User: What chemical problem does this site on enamine/imine deaminase pose for a nanobody?

Advisor: Short helical stretches and loops mix charged side chains, exposed backbone and small greasy patches, so a binder must cover nonpolar surface without stranding polar groups. Nothing here is assayed; all structures and binding effects are model predictions.

User: The target is: MSQSNIQYPQDENTPTSHLPFSPCAVVGNLVFVSGQASVDASGKIIGDSFEGEFRRSIENLRAVLKTAGCDLQNIVQTRNYVRDDADLAEYNKLYAEYFQNPLPTRTTITNCLPSTIRYEVECIAVLPEAD
The starting nanobody is: QVKLEESGGGSVQAGGSLRLSCAASGHTDDALIGGWFRQVPGKEREGVARIVTGSGVTWYADSVRDRFTISQDNAKNTVYLQMNSLKLEDTAIYYCTLILSNPRGRGSNLRVWGQGTQVTVSS

Co-folded model of the target and the binder:
């Protein structure tokens, strides 16, 4: 007898979107989280300084992780999208506020976002041990 | 500080039912997962059921699936375990647990344990 290995949790606290994707998927104890950007609860883009957009994106990432029962400390990999090369120094400074040793694995890609978004982040996490 | 208080344990004949409750007090805003473990003396503690506090998604150990149901009342900060069709092998000390977020911590979540409640199933 087995339980479903794949779940798509969500709740009212994660931003909604009209686009065709799930906020996250849980496969066994692995959590895959769609890219999160600076949006409000309705999915409306909220433009800001790089710092403002970074922090809002991370808080949205946290909201999605919590629907699966985890948070930033459970992340094993981040994939980061930074619109402008000029923001890379600030990106690394802010990133270090949210992620400490042992650090997640990381990819950073620049020049791959529309003009309306300065930062986007996706991740893979591992659920806290249940048993 | 978060504290957990279990109740509802006791003795029951095989095939019977019990309902365990776990009331959390203190700063529960960081709660991620509520759950139940059990331990038979001389054996390792094993997970029984868990529930994600935000989404309500559940998980069950194979040995209890379809017999036990975990649920929660977030307004009361309480997690429940409905145990039906109890078997002799369900006899154990049952522990409530709560996993709290520690987003700026180094490497691990905070886990809180209750003191345990005895469940005894007899023939």
């Amino acid at each position: 007898m087995s339980q479903s290995n794949i779940q798509y949790p969500q709740d009212e606290n994660t931003p909604t979107s009209h686009l065709p994707f799930s906020p996250c998927a849980v496969v066994g104890n692995l959590v895959f989280v769609s890219g999160q950007a600076s949006v409000d609860a309705s999915g409306k883009i909220i433009g800001d300084s790089f710092e403002g957009e970074f922090r809002r994106s991370i808080e949205n990432l946290r909201a999605v992780l919590k629907t699966a029962g985890c948070d930033l400390q459970n992340i094993v990999q981040t994939r980061n999208y930074v619109r402008d090369d000029a923001d890379l120094a600030e990106y690394n400074k802010l990133y270090a506020e949210y992620f400490q040793n042992p650090l997640p694995t990381r990819t950073t890609i620049t020049n791959c976002l529309p003009s309306t978004i300065r930062y986007e982040v996706e991740c893979i996490a591992v659920l806290p041990e249940a048993d | 500080q978060v504290k957990l208080e279990e109740s509802g344990g006791g003795s029951v004949q095989a095939g019977g039912s019990l309902r365990l409750s776990c009331a959390a007090s203190g700063h529960t805003d960081d709660a991620l997962i509520g759950g139940w473990f059990r331990q038979v003396p001389g054996k390792e503690r094993e997970g029984v059921a868990r529930i994600v506090t935000g989404s309500g998604v559940t998980w069950y150990a194979d040995s209890v699936r379809d017999r036990f149901t975990i649920s929660q009342d977030n307004a009361k900060n309480t997690v429940y375990l409905q145990m039906n069709s109890l078997k002799l092998e369900d006899t154990a000390i049952y522990y409530c647990t709560l996993i709290l977020s520690n987003p700026r911590g180094r490497g691990s979540n905070l886990r809180v344990w209750g003191q345990g409640t005895q469940v005894t199933v007899s023939s």

Numbering is sequential along each chain, not by an antibody scheme. Each mutant is built on and compared with the incumbent, the best design so far. Would Ser101→Ile make a stronger or weaker candidate?

Advisor: Much weaker, the prediction suggests. Ser101 in CDR3 hydrogen-bonds to the target's Asp71. Isoleucine puts a branched hydrocarbon beside that carboxylate, which may explain why no reliable complex emerges.

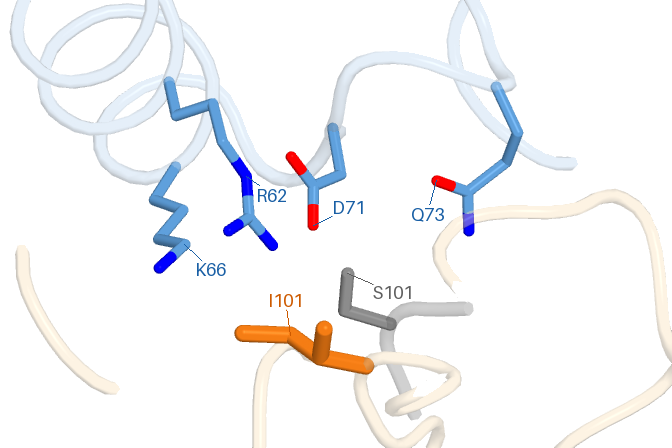
Ser101→Ile near the target's Asp71 and Gln73, with the old side chain gray, the new one orange and target residues blue. Throughout, dashed lines are the polar contacts of just the one model drawn; the text follows the consensus of the predictions, so the two can differ.

User: Is the Gly54→Arg mutant a poorer binder than the incumbent?

Advisor: No, it is predicted to be far better, and takes over. Gly54 in CDR2 only grazes the target's Asp11. Arginine forms a salt bridge with it and lies against the target's Lys66 and Thr67, apparently outweighing the nearby positive charge of Lys66.

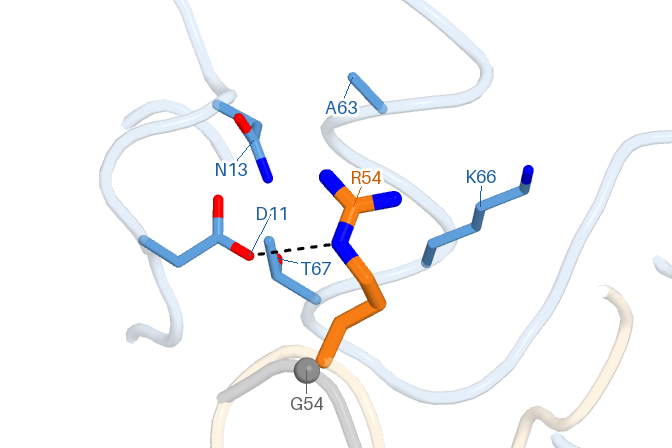
Gly54→Arg with the target's Asp11, Lys66 and Thr67.

User: Would Ile33→Pro hurt binding?

Advisor: Yes, badly, the model predicts. Ile33 in CDR1 rests on the target's Gly69 and Pro128, and the mutant has no dependable placement. Proline probably reaches less far and constrains the backbone.

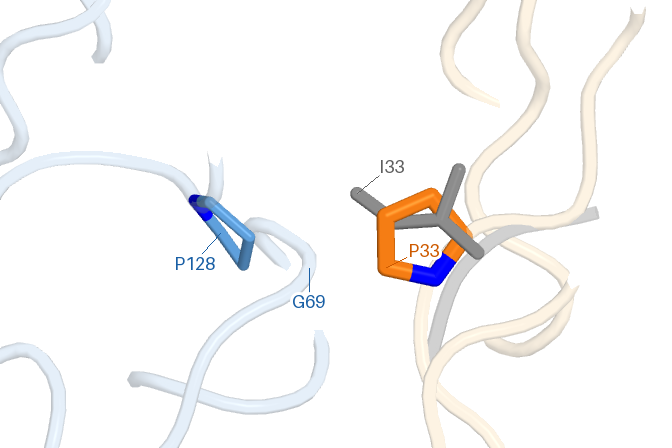
Ile33→Pro beside the target's Gly69 and Pro128.

User: Should Arg106→Asn with Gly107→Ser keep, gain or lose binding?

Advisor: It is expected to lose binding. In CDR3, position 106 still meets the target's Gln100, and 107 still skims its Gln73. Binder Trp59 and Tyr60 lose the target's Gln3, but the local contacts explain little.

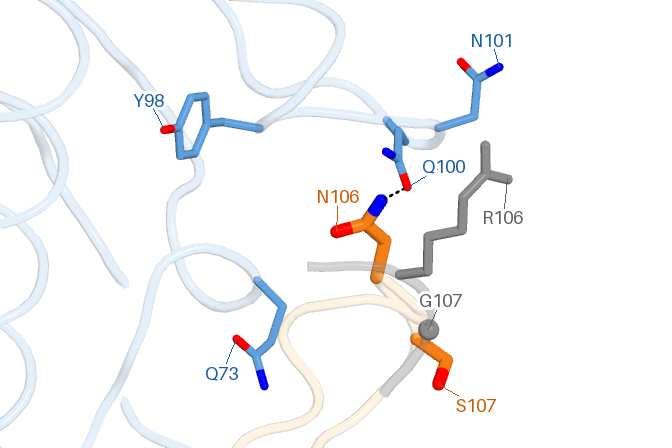
Arg106→Asn and Gly107→Ser near the target's Gln73 and Gln100.

User: Does Trp59→Phe plus Arg106→Gln improve binding?

Advisor: Yes, predicted binding rises, and both carry forward. In CDR2, Trp59 leans on the target's Gln3, whereas phenylalanine finds its nonpolar Val26 and Leu127. Gln106 keeps the target's Gln100 and adds hydrogen bonds to the backbone of its Glu97 and Tyr98. Either swap could be responsible.

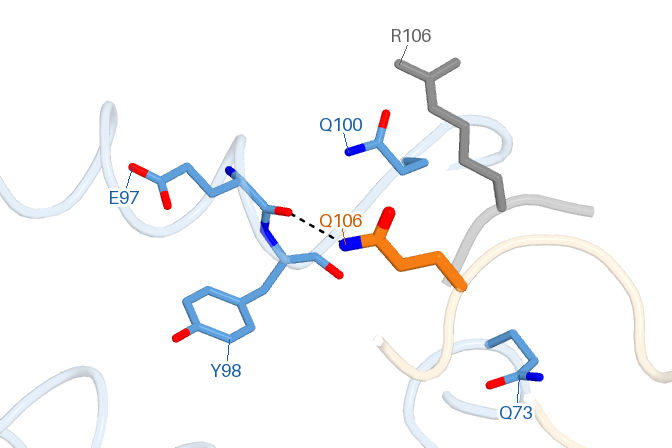
Arg106→Gln with the target's Glu97, Tyr98 and Gln100.

User: Is Leu32→Phe with Arg111→Lys a stronger or weaker candidate?

Advisor: Far weaker in the model, with no trustworthy bound arrangement. Leu32 in CDR1 covers the target's Gly69 and Cys70, where a ring may fit poorly. Arg111 in CDR3 hydrogen-bonds to the backbone of the target's Glu129 and Ala130, which lysine may not reproduce.

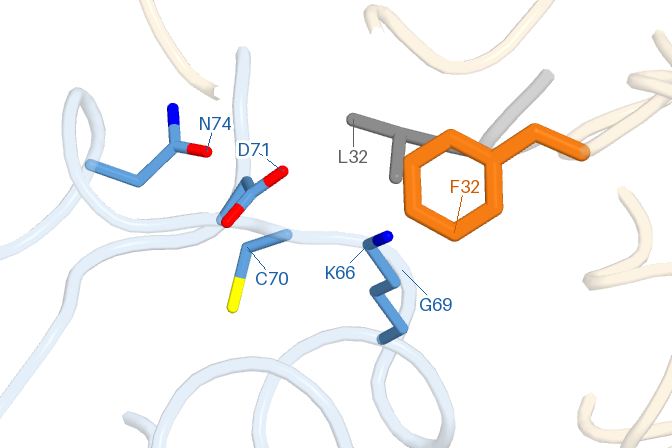
Leu32→Phe beside the target's Gly69 and Cys70.

User: Is the mutant with Leu32→Ile, Phe59→Leu and Ile99→Thr a poorer binder?

Advisor: Yes, far poorer by prediction, and its docking is uncertain. Three nonpolar contacts change together: Leu32 on the target's Gly69 and Cys70, Phe59 on its Val26 and Leu127, and CDR3's Ile99 on its Pro128. Altered shape or lost surface could matter at any of them.

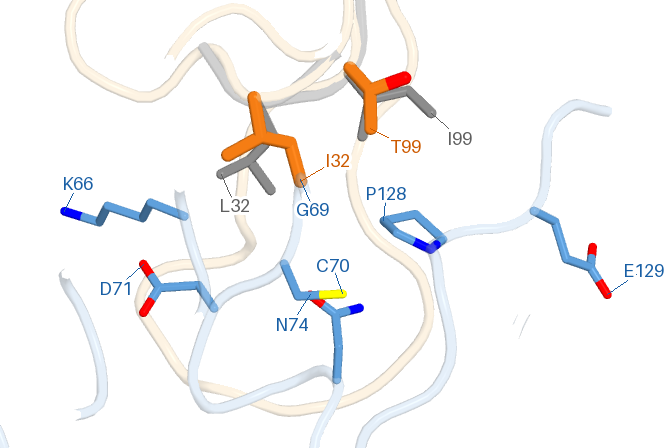
Leu32→Ile and Ile99→Thr, laid onto the earlier pose, near the target's Gly69, Cys70 and Pro128.

User: Would Gly107→Ser alone hurt?

Advisor: Yes, it is predicted to hurt greatly. Both residues merely brush the target's Gln73, yet binder Pro103, Gly105 and Gln106 lose hydrogen bonds to the target's Arg62, Gln73 and Glu97, respectively. Glycine probably permits a loop shape that serine disfavors, which could also explain the earlier loss involving this swap.

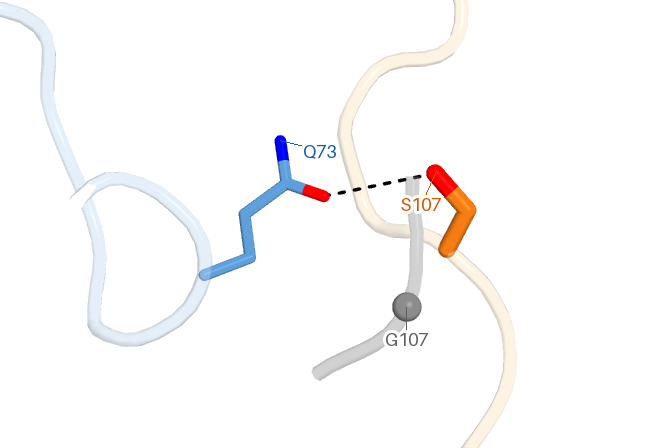
Gly107→Ser next to the target's Gln73.

User: Does Phe59→Ile with Ser101→Tyr keep, gain or lose binding?

Advisor: A large loss is expected, with no credible complex. Phe59's ring leaves the target's Val26 and Leu127, while Ser101, now hydrogen-bonded to the target's Asp71 and Gln73, gives way to something bulky. Crowding at 101 would fit the isoleucine result too, though tyrosine is not tested alone.

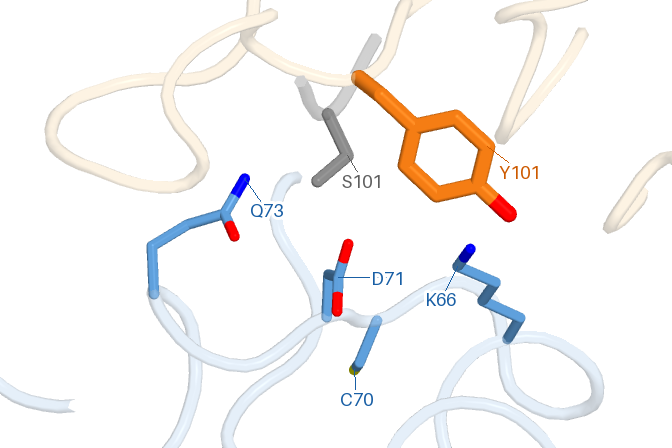
Ser101→Tyr near the target's Asp71 and Gln73.

User: Does Gln106→Val plus Asn109→Gln bind better?

Advisor: No, predicted binding falls. Valine touches the target's Tyr98 and Gln100 but cannot make glutamine's side-chain hydrogen bonds. In CDR3, Gln109 still bonds to the target's Asn74 but gives up asparagine's fit against its Gln73 and Pro128. Binder Ser101 and Gly105 also lose bonds to that Gln73, and gains elsewhere seem insufficient.

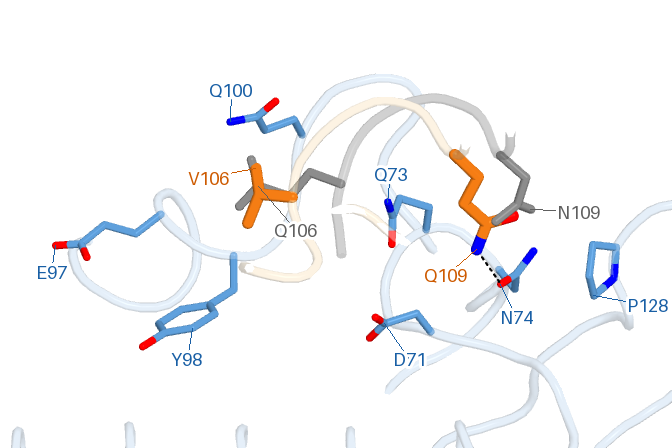
Gln106→Val and Asn109→Gln with the target's Gln73, Asn74, Tyr98 and Gln100.

User: Would Ser55→Gly with Val57→Phe be stronger or weaker?

Advisor: Neither; it is modelled as about equivalent, so the incumbent stays. In CDR2, glycine forfeits Ser55's hydrogen bond to the target's Thr67 backbone. Phe57 keeps valine's contact with the target's Pro9 and adds its Gln7 and Ala68. Loss and gain may cancel.

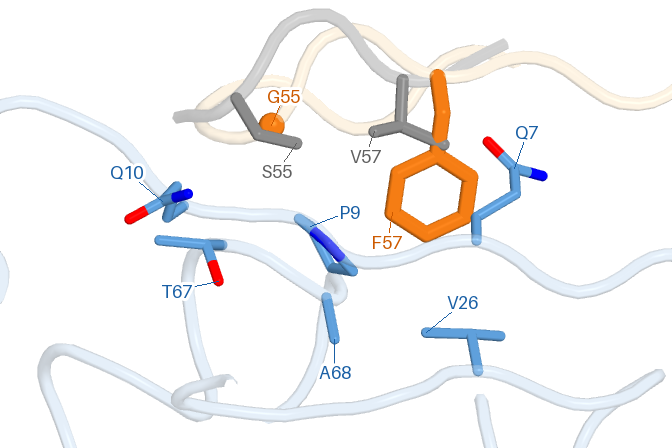
Ser55→Gly and Val57→Phe near the target's Gln7, Pro9, Thr67 and Ala68.

User: Is Arg104→Pro with Ser108→Thr a poorer binder?

Advisor: Yes, poorer in the prediction. In CDR3, position 104 trades a hydrogen bond to the target's Glu97 backbone for contact with its Arg62, Leu72 and Tyr98, while 108 stays marginal. Binder Pro103 and Gly105 lose their backbone bonds to the target, suggesting a distorted loop.

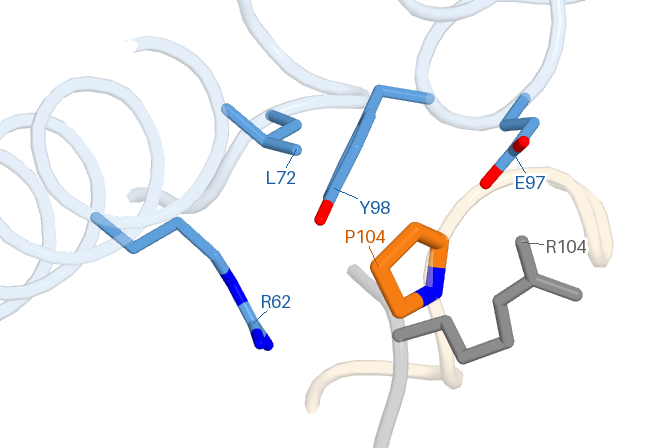
Arg104→Pro among the target's Arg62, Leu72, Glu97 and Tyr98.

User: Would Pro103→Trp, Gln106→Asn and Arg111→Ile together hurt?

Advisor: No, they are predicted to help, making a new incumbent. Pro103 offers a backbone bond to the target's Arg62; tryptophan instead spreads over its Arg62, Asp71, Leu72 and Tyr98, with a backbone bond to its Gln73. Asn106 nearly disengages, and Ile111 keeps contact with the target's Ala130 without arginine's hydrogen bonds. Added nonpolar coverage may compensate, but no swap is isolated.

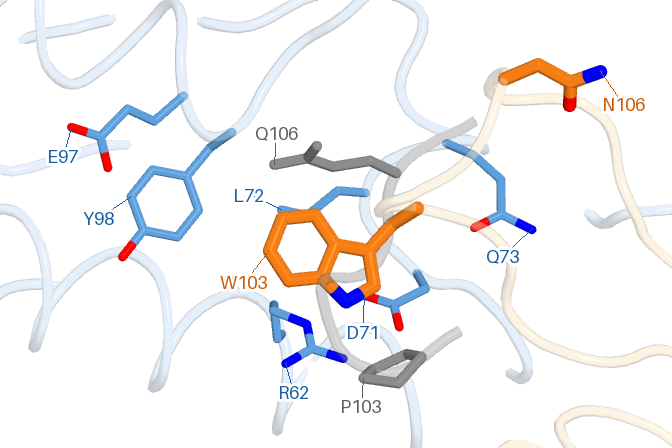
Pro103→Trp and Gln106→Asn, with the old binder laid onto the new pose, near the target's Arg62, Leu72 and Tyr98.

User: Should Ile33→Leu keep, gain or lose binding?

Advisor: It is expected to keep about the same binding, and Ile33 stays. Leucine covers the same target residues, Gly69 and Pro128. Unlike proline, it presumably preserves both reach and backbone freedom.

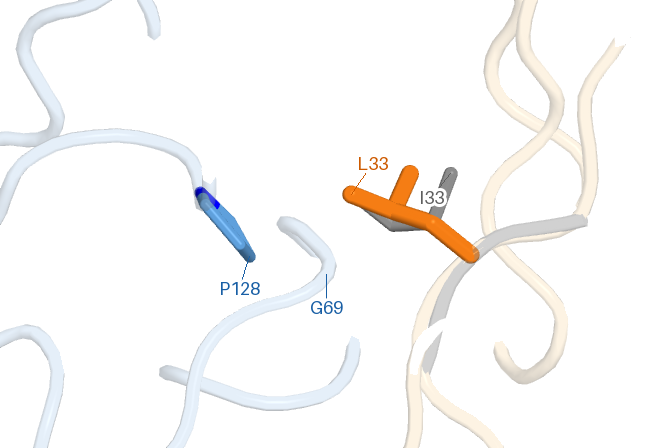
Ile33→Leu against the target's Gly69 and Pro128.

User: Does Trp103→Glu with Arg104→Gln bind better?

Advisor: Yes, computed binding improves, and both swaps are kept. Tryptophan's broad contact disappears, but the backbones of binder Asn102 and Glu103 bond to the target's Arg62, and Gly105 regains its backbone bond with the target's Gln73. Gln104 lightly touches the target, where arginine had no stable contact. A less positive loop may suit Arg62, though no salt bridge appears there.

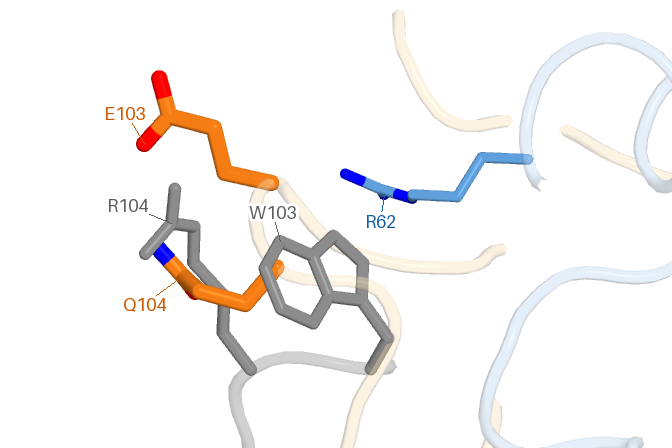
Trp103→Glu and Arg104→Gln, with the old binder laid onto the new pose, beside the target's Arg62.

User: Is Arg50→Thr with Phe59→Tyr stronger or weaker?

Advisor: Much weaker, by prediction. In CDR2, Arg50 only skirts the target's Leu127 to Glu129, and threonine loses even that. Tyr59 sits loosely at the target's Val26 and Leu127, perhaps because its hydroxyl suits that greasy patch poorly. Binder Arg54 also loses its salt bridge. Either swap could be the cause.

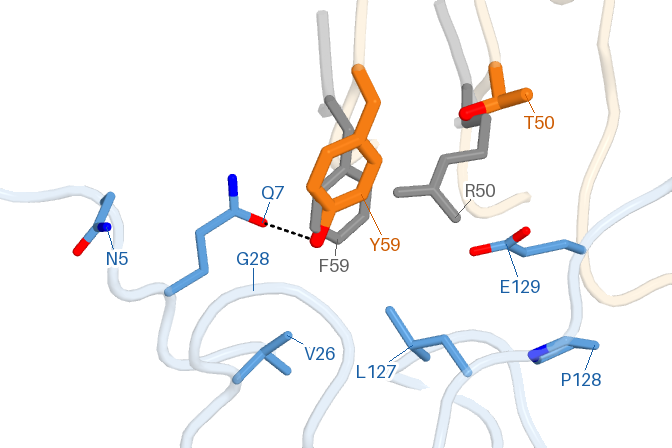
Arg50→Thr and Phe59→Tyr near the target's Val26, Leu127 and Glu129.

User: Is Gly105→Asn a poorer binder?

Advisor: Yes, the model rates it poorer. Gly105 pairs its backbone with that of the target's Gln73; asparagine loses this and just grazes the target's Tyr98. Binder Asn102 and Glu103 also release the target's Arg62, so a side chain here probably reshapes CDR3.

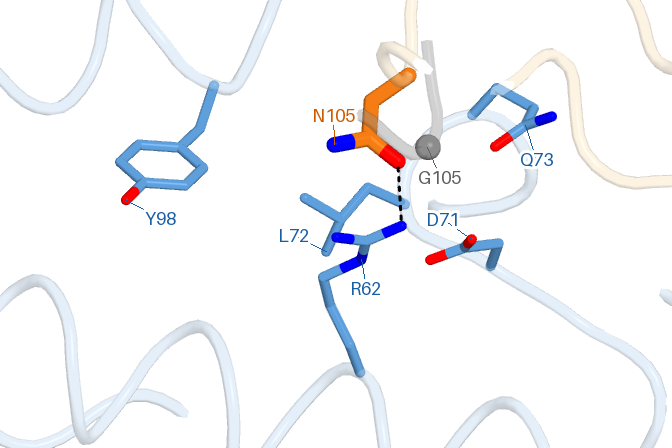
Gly105→Asn near the target's Arg62, Gln73 and Tyr98.

User: Would Leu32→Ser, Arg50→Lys and Ile111→Phe hurt?

Advisor: Yes, severely in the prediction, which settles on no convincing complex. Serine removes leucine's greasy cover from the target's Gly69 and Cys70, lysine alters a marginal contact, and phenylalanine adds bulk where Ile111 meets the target's Ala130. Their effects cannot be separated.

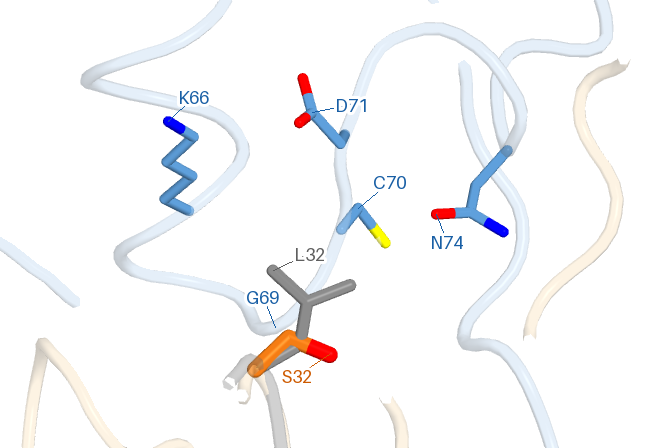
Leu32→Ser, laid onto the earlier pose, beside the target's Gly69 and Cys70.

User: Which design comes out best?

Advisor: It carries Gly54→Arg, Trp59→Phe, Pro103→Glu, Arg104→Gln, Arg106→Asn and Arg111→Ile, and is predicted to bind far better than the start, with a confidently modelled interface.

Its sequence is: QVKLEESGGGSVQAGGSLRLSCAASGHTDDALIGGWFRQVPGKEREGVARIVTRSGVTFYADSVRDRFTISQDNAKNTVYLQMNSLKLEDTAIYYCTLILSNEQGNGSNLIVWGQGTQVTVSS

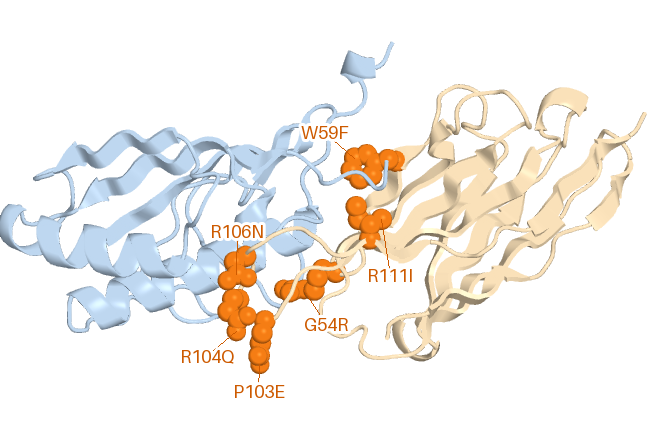
The final complex, with the target pale blue, the binder pale orange and side chains that differ from the start as orange spheres.

User: What does this target want from a binder?

Advisor: The predictions favor arginine at binder position 54, paired with the target's Asp11, and a small hydrogen-bonding serine at 101, facing its Asp71 and Gln73. They favor glycines at 105 and 107, apparently letting CDR3 present its backbone to the target's Arg62 and Gln73, and isoleucine or leucine at 33, over its Gly69 and Pro128.

Less certainly, because these swaps come in combinations, they favor nonpolar Leu32 on the target's Gly69 and Cys70, Phe59 on its Val26 and Leu127, and Ile99 and Ile111 along its C-terminal tail. The same caution applies to Asn109, bonded to the target's Asn74, and to the Glu103 and Gln104 pair.

They argue against bulk at 101, proline at 33 and side chains on those CDR3 glycines. Every mutant altering Leu32, Phe59 or Arg50 also fares far worse, so these are safest left alone.